The target is the ATPase component of an ABC-type metal ion transport system from Chthonomonas.

Target sequence: MASKRSVRVRLDYPLNRVAEPVVYHLVTEFRLVPNIRRAQIDSRVGGWIALELDGSEEDLEAAMNYLNDLGITVTPIDETEDWNV

Starting minibinder sequence: GKVFLMFTITSKYKGSDFVKKEIEKEEKKLKKLGQANFIEIKGEYTIPVAFIIVEKKNIKKVEKRMKKLAKKLAKETGSKFKLEEKTHLLNQ

Computed backbone of the complex, before any changes:
């Protein structure tokens, strides 16, 4: 395998970020490859995305800082079956 | 090489059942070309967003399918659906 890593996370969006194109920025600014497994986004109650992110450890770390700066809560996902590919 | 495409389908149409069903049908077809996932940003209006990863040779096929989807949604609902696209070459 290349030096790339894969992480499974749930991103919880605060209300002011539900329209933000966060996934697009993860690709374009942090060179991550996303695989969105589930999502529910509602501008009135907030939202979340469950996804797998592939990239270098450095890029993943920088992306997590970016998400934290936006107020997005990043939670690791331990569930295995829905994430096996 | 692979390409990341993001499409946003903006409309003032407030119904969701037709849009959701058409999106689900299109997602299945796009998955034959590569990775494709739709999410919906719900609020006053529902905004479908597509995240698609395909080989570079399939970009035009994806663009054609997404344009057809937006036209079909507009025709069947009587509403305007604006399709916006962003494309980014994936490294390695």
């Amino acid at each position: 395998m290349a030096s790339k890593r894969s992480v499974r996370v749930r991103l919880d969006y605060p209300l002011n970020r539900v329209a933000e194109p966060v996934v697009y920025h993860l690709v374009t600014e942090f060179r991550l490859v996303p695989n969105i497994r589930r999502a529910q986004i509602d501008s009135r109650v907030g939202g979340w995305i469950a996804l797998e992110l592939d990239g270098s450890e450095e890029d993943l770390e920088a992306a997590m800082n970016y998400l934290n700066d936006l107020g997005i809560t990043v939670t690791p996902i331990d569930e295995t079956e829905d994430w096996n590919v | 090489g692979k390409v990341f495409l993001m499409f946003t389908i903006t409309s003032k149409y407030k119904g969701s059942d037709f849009v959701k069903k058409e999106i689900e049908k299109e997602e299945k077809k796009l998955k034959k070309l590569g990775q494709a996932n739709f999410i919906e940003i719900k609020g006053e209006y529902t905004i479908p967003v597509a995240f698609i990863i395909v080989e570079k040779k399939n970009i035009k096929k994806v663009e054609k399918r997404m344009k057809k989807l937006a036209k079909k949604l507009a025709k069947e609902t009587g509403s305007k659906f604006k399709l916006e696209e962003k494309t980014h070459l994936l490294n390695q």

All structures and binding effects described here are computed predictions, not laboratory measurements.

## Step 1: Position 63

Is the interaction with the target likely to be reinforced by E63Q? Yes, it is predicted to strengthen, and the change is kept. Binder position 63 lies in the second helix, where neither glutamate nor glutamine makes lasting contact with the target. A negative charge disappears, but the contacts do not explain the gain.

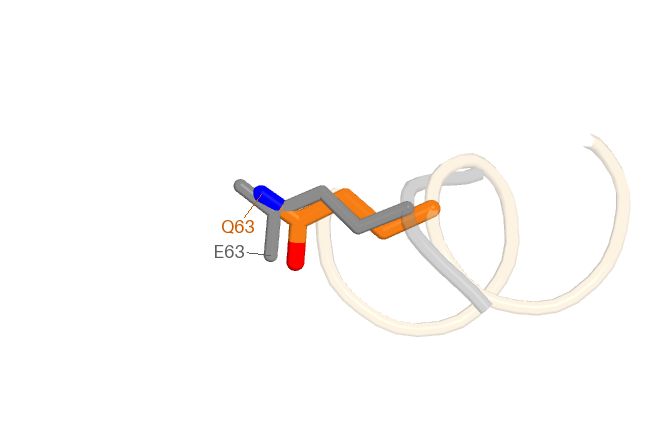
E63Q, with no target residue near enough to draw; close-ups show old side chains in gray, new ones in orange and target residues in blue. Only one of the repeated predictions is pictured each time, with dashes for its possible hydrogen bonds; only those that persist from model to model count as bonds in the text.

## Step 2: Positions 35 and 40

Do Q35N and E40L weaken the interaction? No, the modelled interaction tightens, and both are carried forward. On the binder's second strand, the shorter Asn35 keeps the hydrogen bond to the backbone of target Pro34 and rests against target Val33 instead of target Asn35. Binder Asn37 gains its own bond to that backbone, and binder Phe4 reaches target Thr28. Position 40 only grazes target Ile41 before and after. The rearrangement suggests a closer fit, though either change could be responsible.

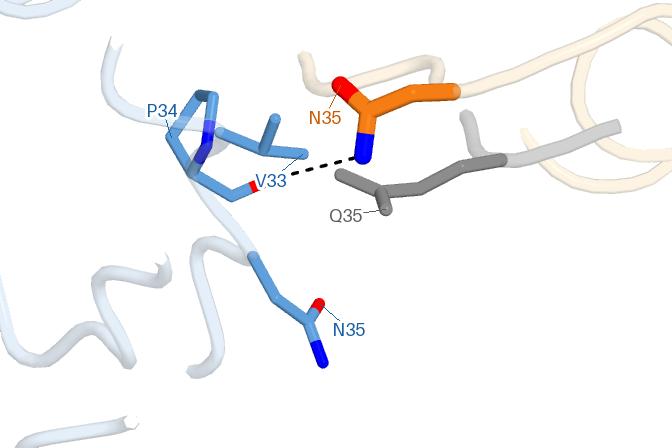
Q35N beside target Val33, Pro34 and Asn35.

## Step 3: Positions 4 and 44

True or false: F4Y with E44D makes a weaker binder? True, predicted binding falls far below that of the best design so far. On the binder's first strand, Tyr4 still meets target Tyr24 and Val27 but loses Thr28, and binder Asn37 loses its bond to target Pro34. Position 44 stays marginal, so the added hydroxyl, possibly awkward against this largely nonpolar patch, is the likelier suspect.

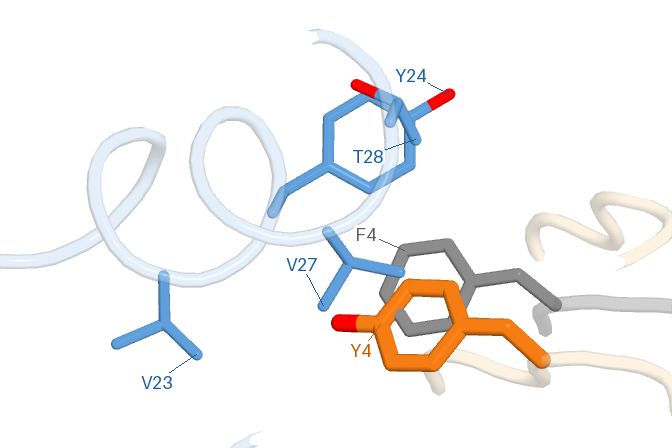
F4Y beside target Val23, Tyr24, Val27 and Thr28.

## Step 4: Positions 41, 53 and 90

Are I41V, I53A and L90K likely to reinforce the interaction? No, they likely undermine it severely, and no reliable bound arrangement emerges. Beforehand, binder Ile41 touches target Ile41, while binder Ile53 and Leu90 cover target Val27. Trimming the isoleucines and adding a charge probably spoils this hydrophobic packing, though the effects cannot be separated.

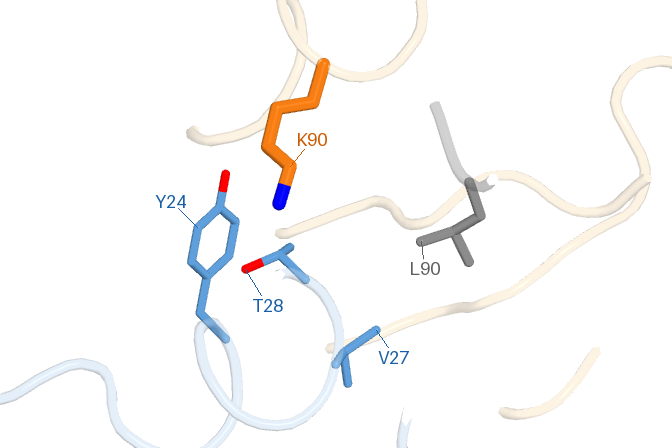
L90K, overlaid on the earlier design's pose, with target Tyr24, Val27 and Thr28.

## Step 5: Positions 44 and 51

Do E44M and F51L weaken the interaction? Yes, they are predicted to weaken it. Phe51, on the binder's third strand, lies against target Val23 and Tyr24, whereas leucine here reaches only Val23. Binder Met44, like the glutamate before it, merely brushes target Ser43 and Arg44, so the lost Tyr24 contact is the more plausible cause.

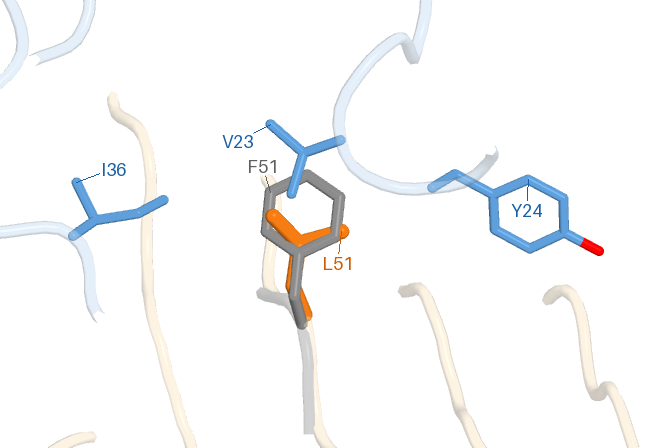
F51L near target Val23, Tyr24 and Ile36.

## Step 6: Positions 41 and 51

True or false: I41V with F51N makes binding weaker? True, it is computed to be much weaker. Binder Val41 still touches target Ile41, but binder Asn51 keeps only target Val23, losing Tyr24. The binder shifts and gives up contacts with target Thr28 and Val33. A small polar amide is probably a poor substitute for a ring on this nonpolar surface, although the valine may contribute.

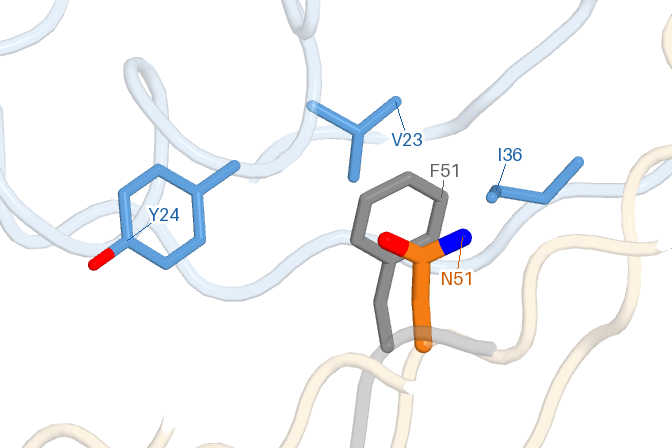
F51N near target Val23, Tyr24 and Ile36.

## Step 7: Position 51

Is F51I likely to reinforce the interaction? No, it likely undermines it. Isoleucine keeps target Val23 but trades Tyr24 for Ile36. Meanwhile, binder Phe4 leaves target Thr28, and binder Asn35 releases target Val33 and Pro34. This lone change suggests that being hydrophobic is not enough at position 51: shape matters too.

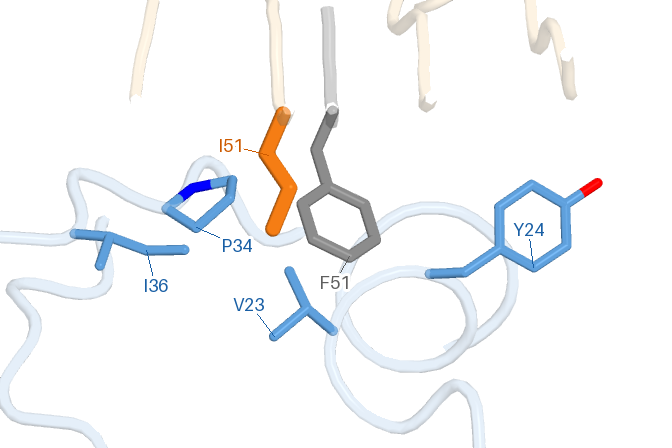
F51I among target Val23, Tyr24, Pro34 and Ile36.

## Step 8: Positions 35 and 51

Do N35Q and F51Y loosen the binder's hold? Yes, the predicted interaction weakens. Binder Tyr51 retains target Val23 and Tyr24 and adds Ile36. However, the restored glutamine moves from target Val33 back to target Asn35, and the contacts that binder Phe4 and Asn37 gained in step 2 disappear. That reversal points toward the longer amide without proving it responsible.

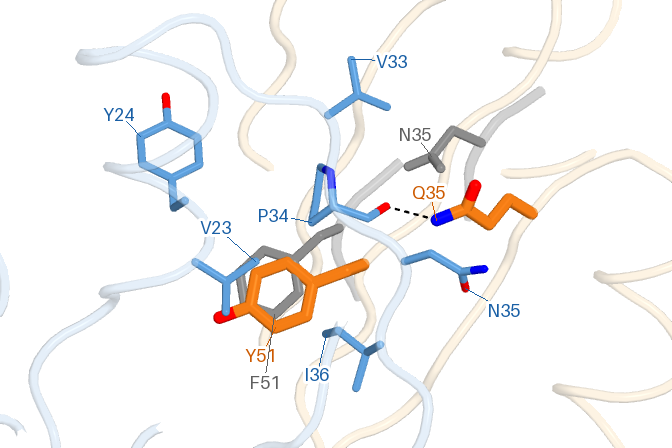
F51Y and N35Q with target Val23, Tyr24, Val33, Pro34, Asn35 and Ile36.

## Step 9: Positions 6 and 35

True or false: M6L with N35L makes a weaker binder? True, modelled binding declines. Leu6, on the binder's first strand, meets target Tyr24 as methionine does. Binder Leu35 exchanges target Val33 for target Asn35, and its side chain cannot donate a hydrogen bond to target Pro34. Binder Asn37 loses its bond there too, so leaving that backbone without these partners may explain the decline.

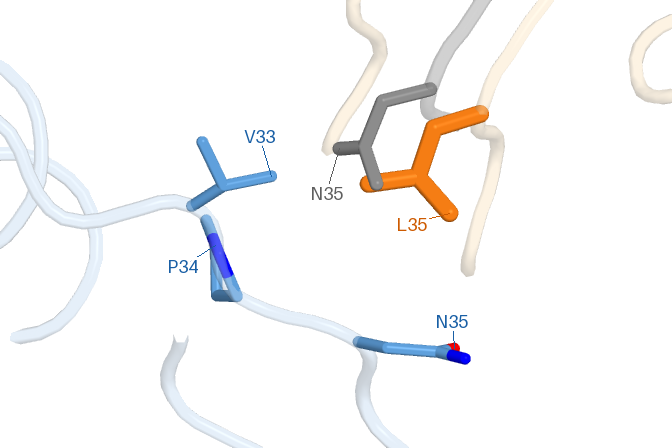
N35L beside target Val33, Pro34 and Asn35.

## Step 10: Positions 6 and 37

Is the interaction likely to be reinforced by M6Q and N37T? No, it is likely undermined. Binder Gln6 stays against target Tyr24 but is more polar than methionine. Binder Asn37 bonds to the backbones of target Pro34 and Ile36, while threonine holds only Ile36, and binder Asn35 also lets go of Pro34. Either the added polarity or the thinner hydrogen bonding could be the cost.

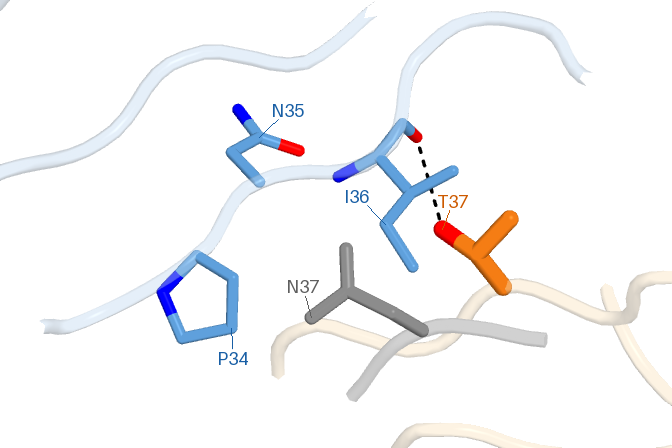
N37T beside target Pro34, Asn35 and Ile36.

## Step 11: Position 39

Does I39Q weaken the interaction? Yes, predicted binding drops sharply, and the binder's placement becomes uncertain. Ile39, on the binder's second strand, nestles against target Ile36 and Ala39. Glutamine would bring an amide among side chains that cannot hydrogen bond to it, which suggests this spot needs a substantial nonpolar surface.

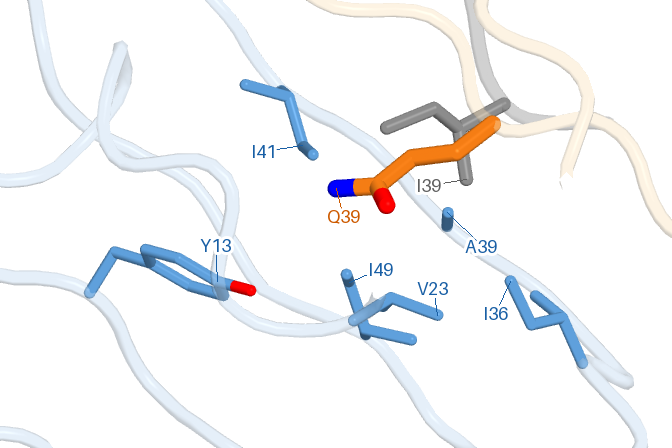
I39Q, overlaid on the earlier design's pose, with target Tyr13, Val23, Ile36, Ala39, Ile41 and Ile49.

## Step 12: Position 4

True or false: F4Q makes binding weaker? True, it is expected to be far weaker, with no dependable model of the complex. Binder Phe4 spans Tyr24, Val27 and Thr28 on the target's helix. A flexible, polar glutamine presumably cannot replace the broad hydrophobic face of that ring.

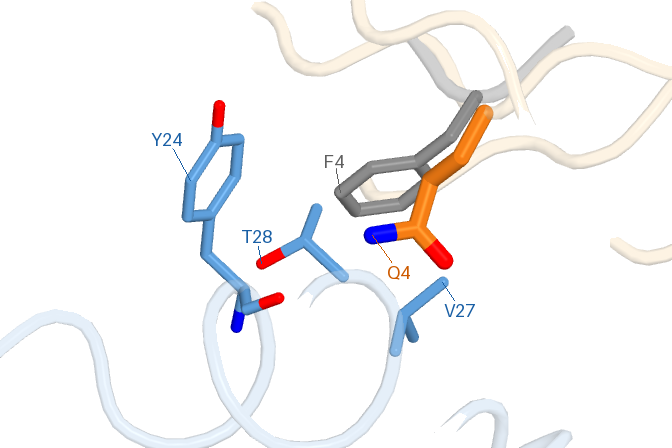
F4Q, overlaid on the earlier design's pose, with target Tyr24, Val27 and Thr28.

## Step 13: Positions 6 and 51

Are M6F and F51Y likely to reinforce the interaction? Yes, they likely do, and this variant replaces that of step 2 as the best design so far. Binder Phe6 takes over methionine's contact with target Tyr24, possibly benefiting from ring-to-ring packing. Binder Tyr51 adds target Ile36 to Val23 and Tyr24, while binder Lys42 loses touch with target Asp42. F51Y also appears in the unsuccessful step 8, so the accompanying change evidently matters.

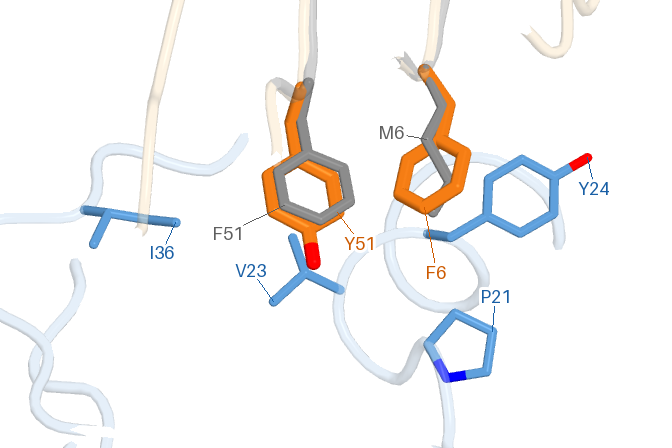
F51Y and M6F with target Pro21, Val23, Tyr24 and Ile36.

## Step 14: Positions 42 and 51

Do K42P and Y51N weaken the interaction? Yes, the predicted loss is large, and the binder finds no convincing position. The backbone of binder Lys42 pairs with those of target Ile41 and Ser43. Proline lacks a backbone amide hydrogen and tends to disrupt such strand pairing. Asparagine also removes the ring covering target Val23, Tyr24 and Ile36, so either change might suffice.

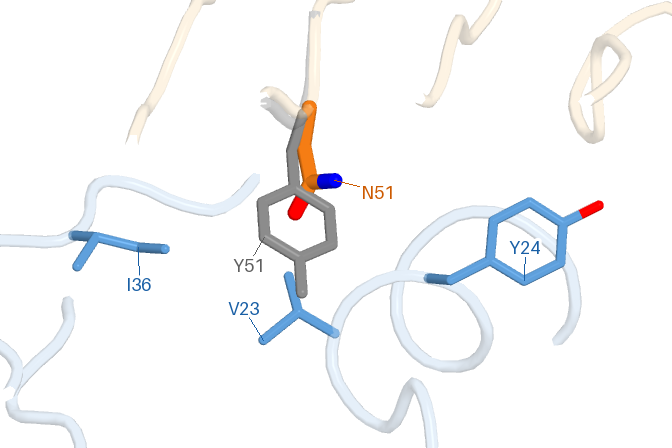
Y51N, overlaid on the earlier design's pose, with target Val23, Tyr24 and Ile36.

## Step 15: Positions 42, 44 and 51

True or false: K42N, E44D and Y51L together make a weaker binder? True, computed binding weakens. Binder Asn42 preserves the backbone bonds to target Ile41 and Ser43, while binder Asp44 loses an already faint contact with target Ser43 and Arg44. Binder Leu51 keeps target Val23 but gives up Tyr24 and Ile36. That echoes step 5 and may be the main cost.

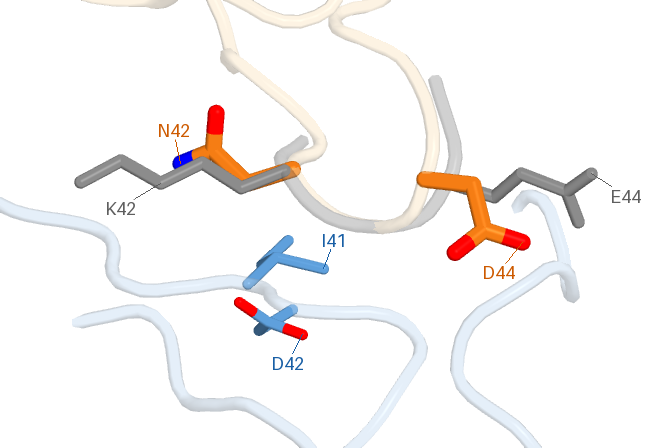
K42N and E44D with target Ile41 and Asp42.

## Step 16: Positions 4, 86 and 90

Is the interaction likely to be reinforced by F4Y, K86Q and L90F? No, it is likely undermined badly, leaving no trustworthy structure to inspect. All three original residues face the target's helix: binder Phe4 covers target Tyr24, Val27 and Thr28, binder Lys86 leans on Tyr24, and binder Leu90 skims Val27. F4Y again accompanies a large loss, but it is not tested alone.

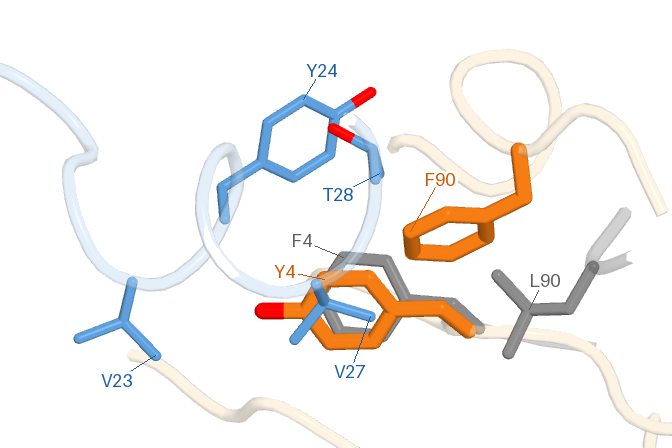
F4Y and L90F, overlaid on the earlier design's pose, with target Val23, Tyr24, Val27 and Thr28.

## Step 17: Positions 39, 46 and 51

Do I39Y, T46S and Y51L weaken the interaction? No, it is predicted to tighten, and all three enter the best design so far. Binder Tyr39 keeps target Ile36 and Ala39 and extends to target Ile41 and Ile49. Binder Lys42 gains a hydrogen bond to target Gln40, and the backbone of binder Glu44 gains one to target Ser43. Position 46, in a binder loop, makes no lasting contact either way.

Binder Leu51 loses target Ile36 but, unlike in steps 5 and 15, holds Tyr24 as well as Val23. The larger ring at 39 plausibly fills the hydrophobic patch better and makes leucine workable, although its contribution is not isolated.

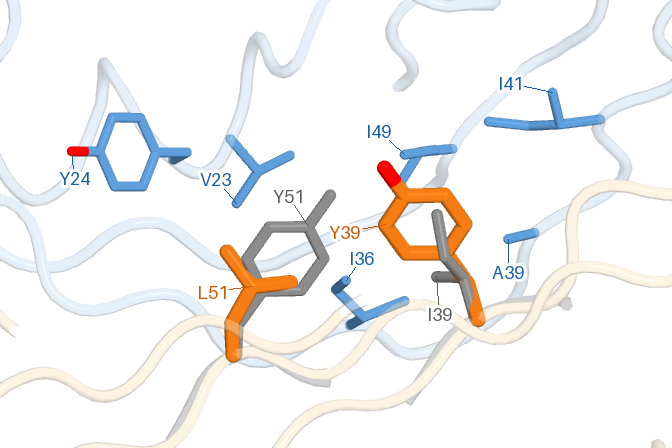
I39Y and Y51L with target Val23, Tyr24, Ile36, Ala39, Ile41 and Ile49.

## Step 18: Position 40

True or false: L40A makes binding weaker? True, predicted binding is much weaker, and the complex can no longer be modelled with confidence. Binder Leu40 hardly reaches target Ile41, so the contacts do not explain so large a loss. Leucine may instead support the binder's own second strand.

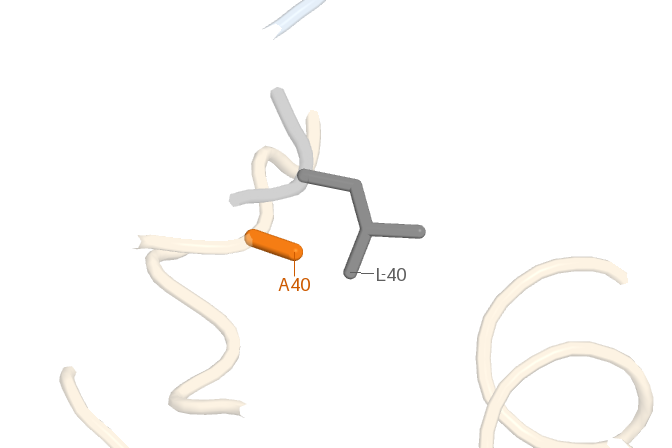
L40A, with no target residue near enough to draw.

## Step 19: Positions 4, 23 and 37

Are F4Y, I23M and N37L likely to reinforce the interaction? No, they likely undermine it greatly, and no clear binding geometry remains. Leucine cannot reproduce the side-chain hydrogen bonds from binder Asn37 to the backbones of target Pro34 and Ile36. F4Y again alters the ring against the target's helix, while binder Ile23, in the first helix, has no regular target contact to lose. The first two effects seem the likelier causes, but their shares are unknown.

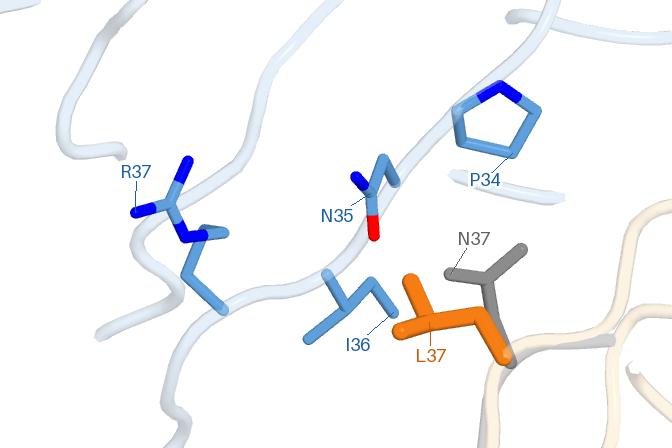
N37L, overlaid on the earlier design's pose, with target Pro34, Asn35, Ile36 and Arg37.

## What this target wants from a binder

The best design overall comes from step 17. It carries M6F, Q35N, I39Y, E40L, T46S, F51L and E63Q, has a confidently modelled interface, and is predicted to bind far better than the starting design.

Final sequence: GKVFLFFTITSKYKGSDFVKKEIEKEEKKLKKLGNANFYLIKGEYSIPVALIIVEKKNIKKVQKRMKKLAKKLAKETGSKFKLEEKTHLLNQ

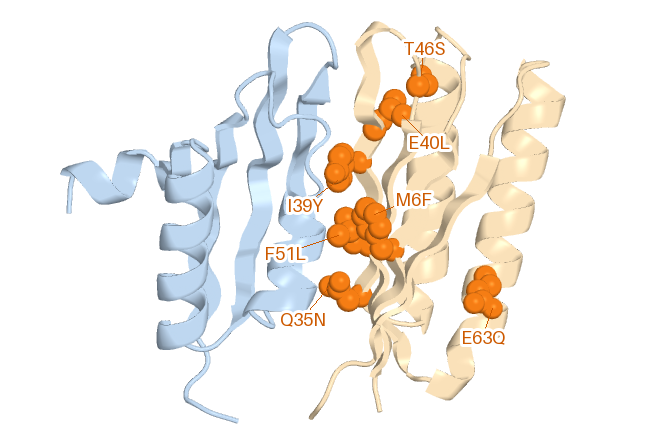
The final complex, with the target in pale blue, the binder in pale orange and side chains that differ from the start as orange spheres.

Against the target's helix, the predictions favor broad nonpolar side chains: phenylalanine at binder position 4, across target Tyr24, Val27 and Thr28, supported by Phe6. Binder position 51 does best when it reaches both target Val23 and Tyr24, which phenylalanine, tyrosine or leucine can do, depending on the other residues. Binder Lys86 and His88 complete this face.

Along the target's strands, the predictions favor asparagines at binder positions 35 and 37, whose short amides bond to the target's backbone. They also favor a large, mostly nonpolar residue at 39, with tyrosine in the best design, leucine at 40 despite its slight contact, and a backbone at 42 that can pair with target Ile41 and Ser43.

The clearest things to avoid, each predicted to harm binding on its own, are glutamine at binder position 4 or 39, alanine at 40 and isoleucine at 51. Tyrosine at 4, proline at 42, asparagine at 51, valine at 41 and replacements for the asparagines at 35 and 37 also look unfavorable, though that evidence comes only from combined changes.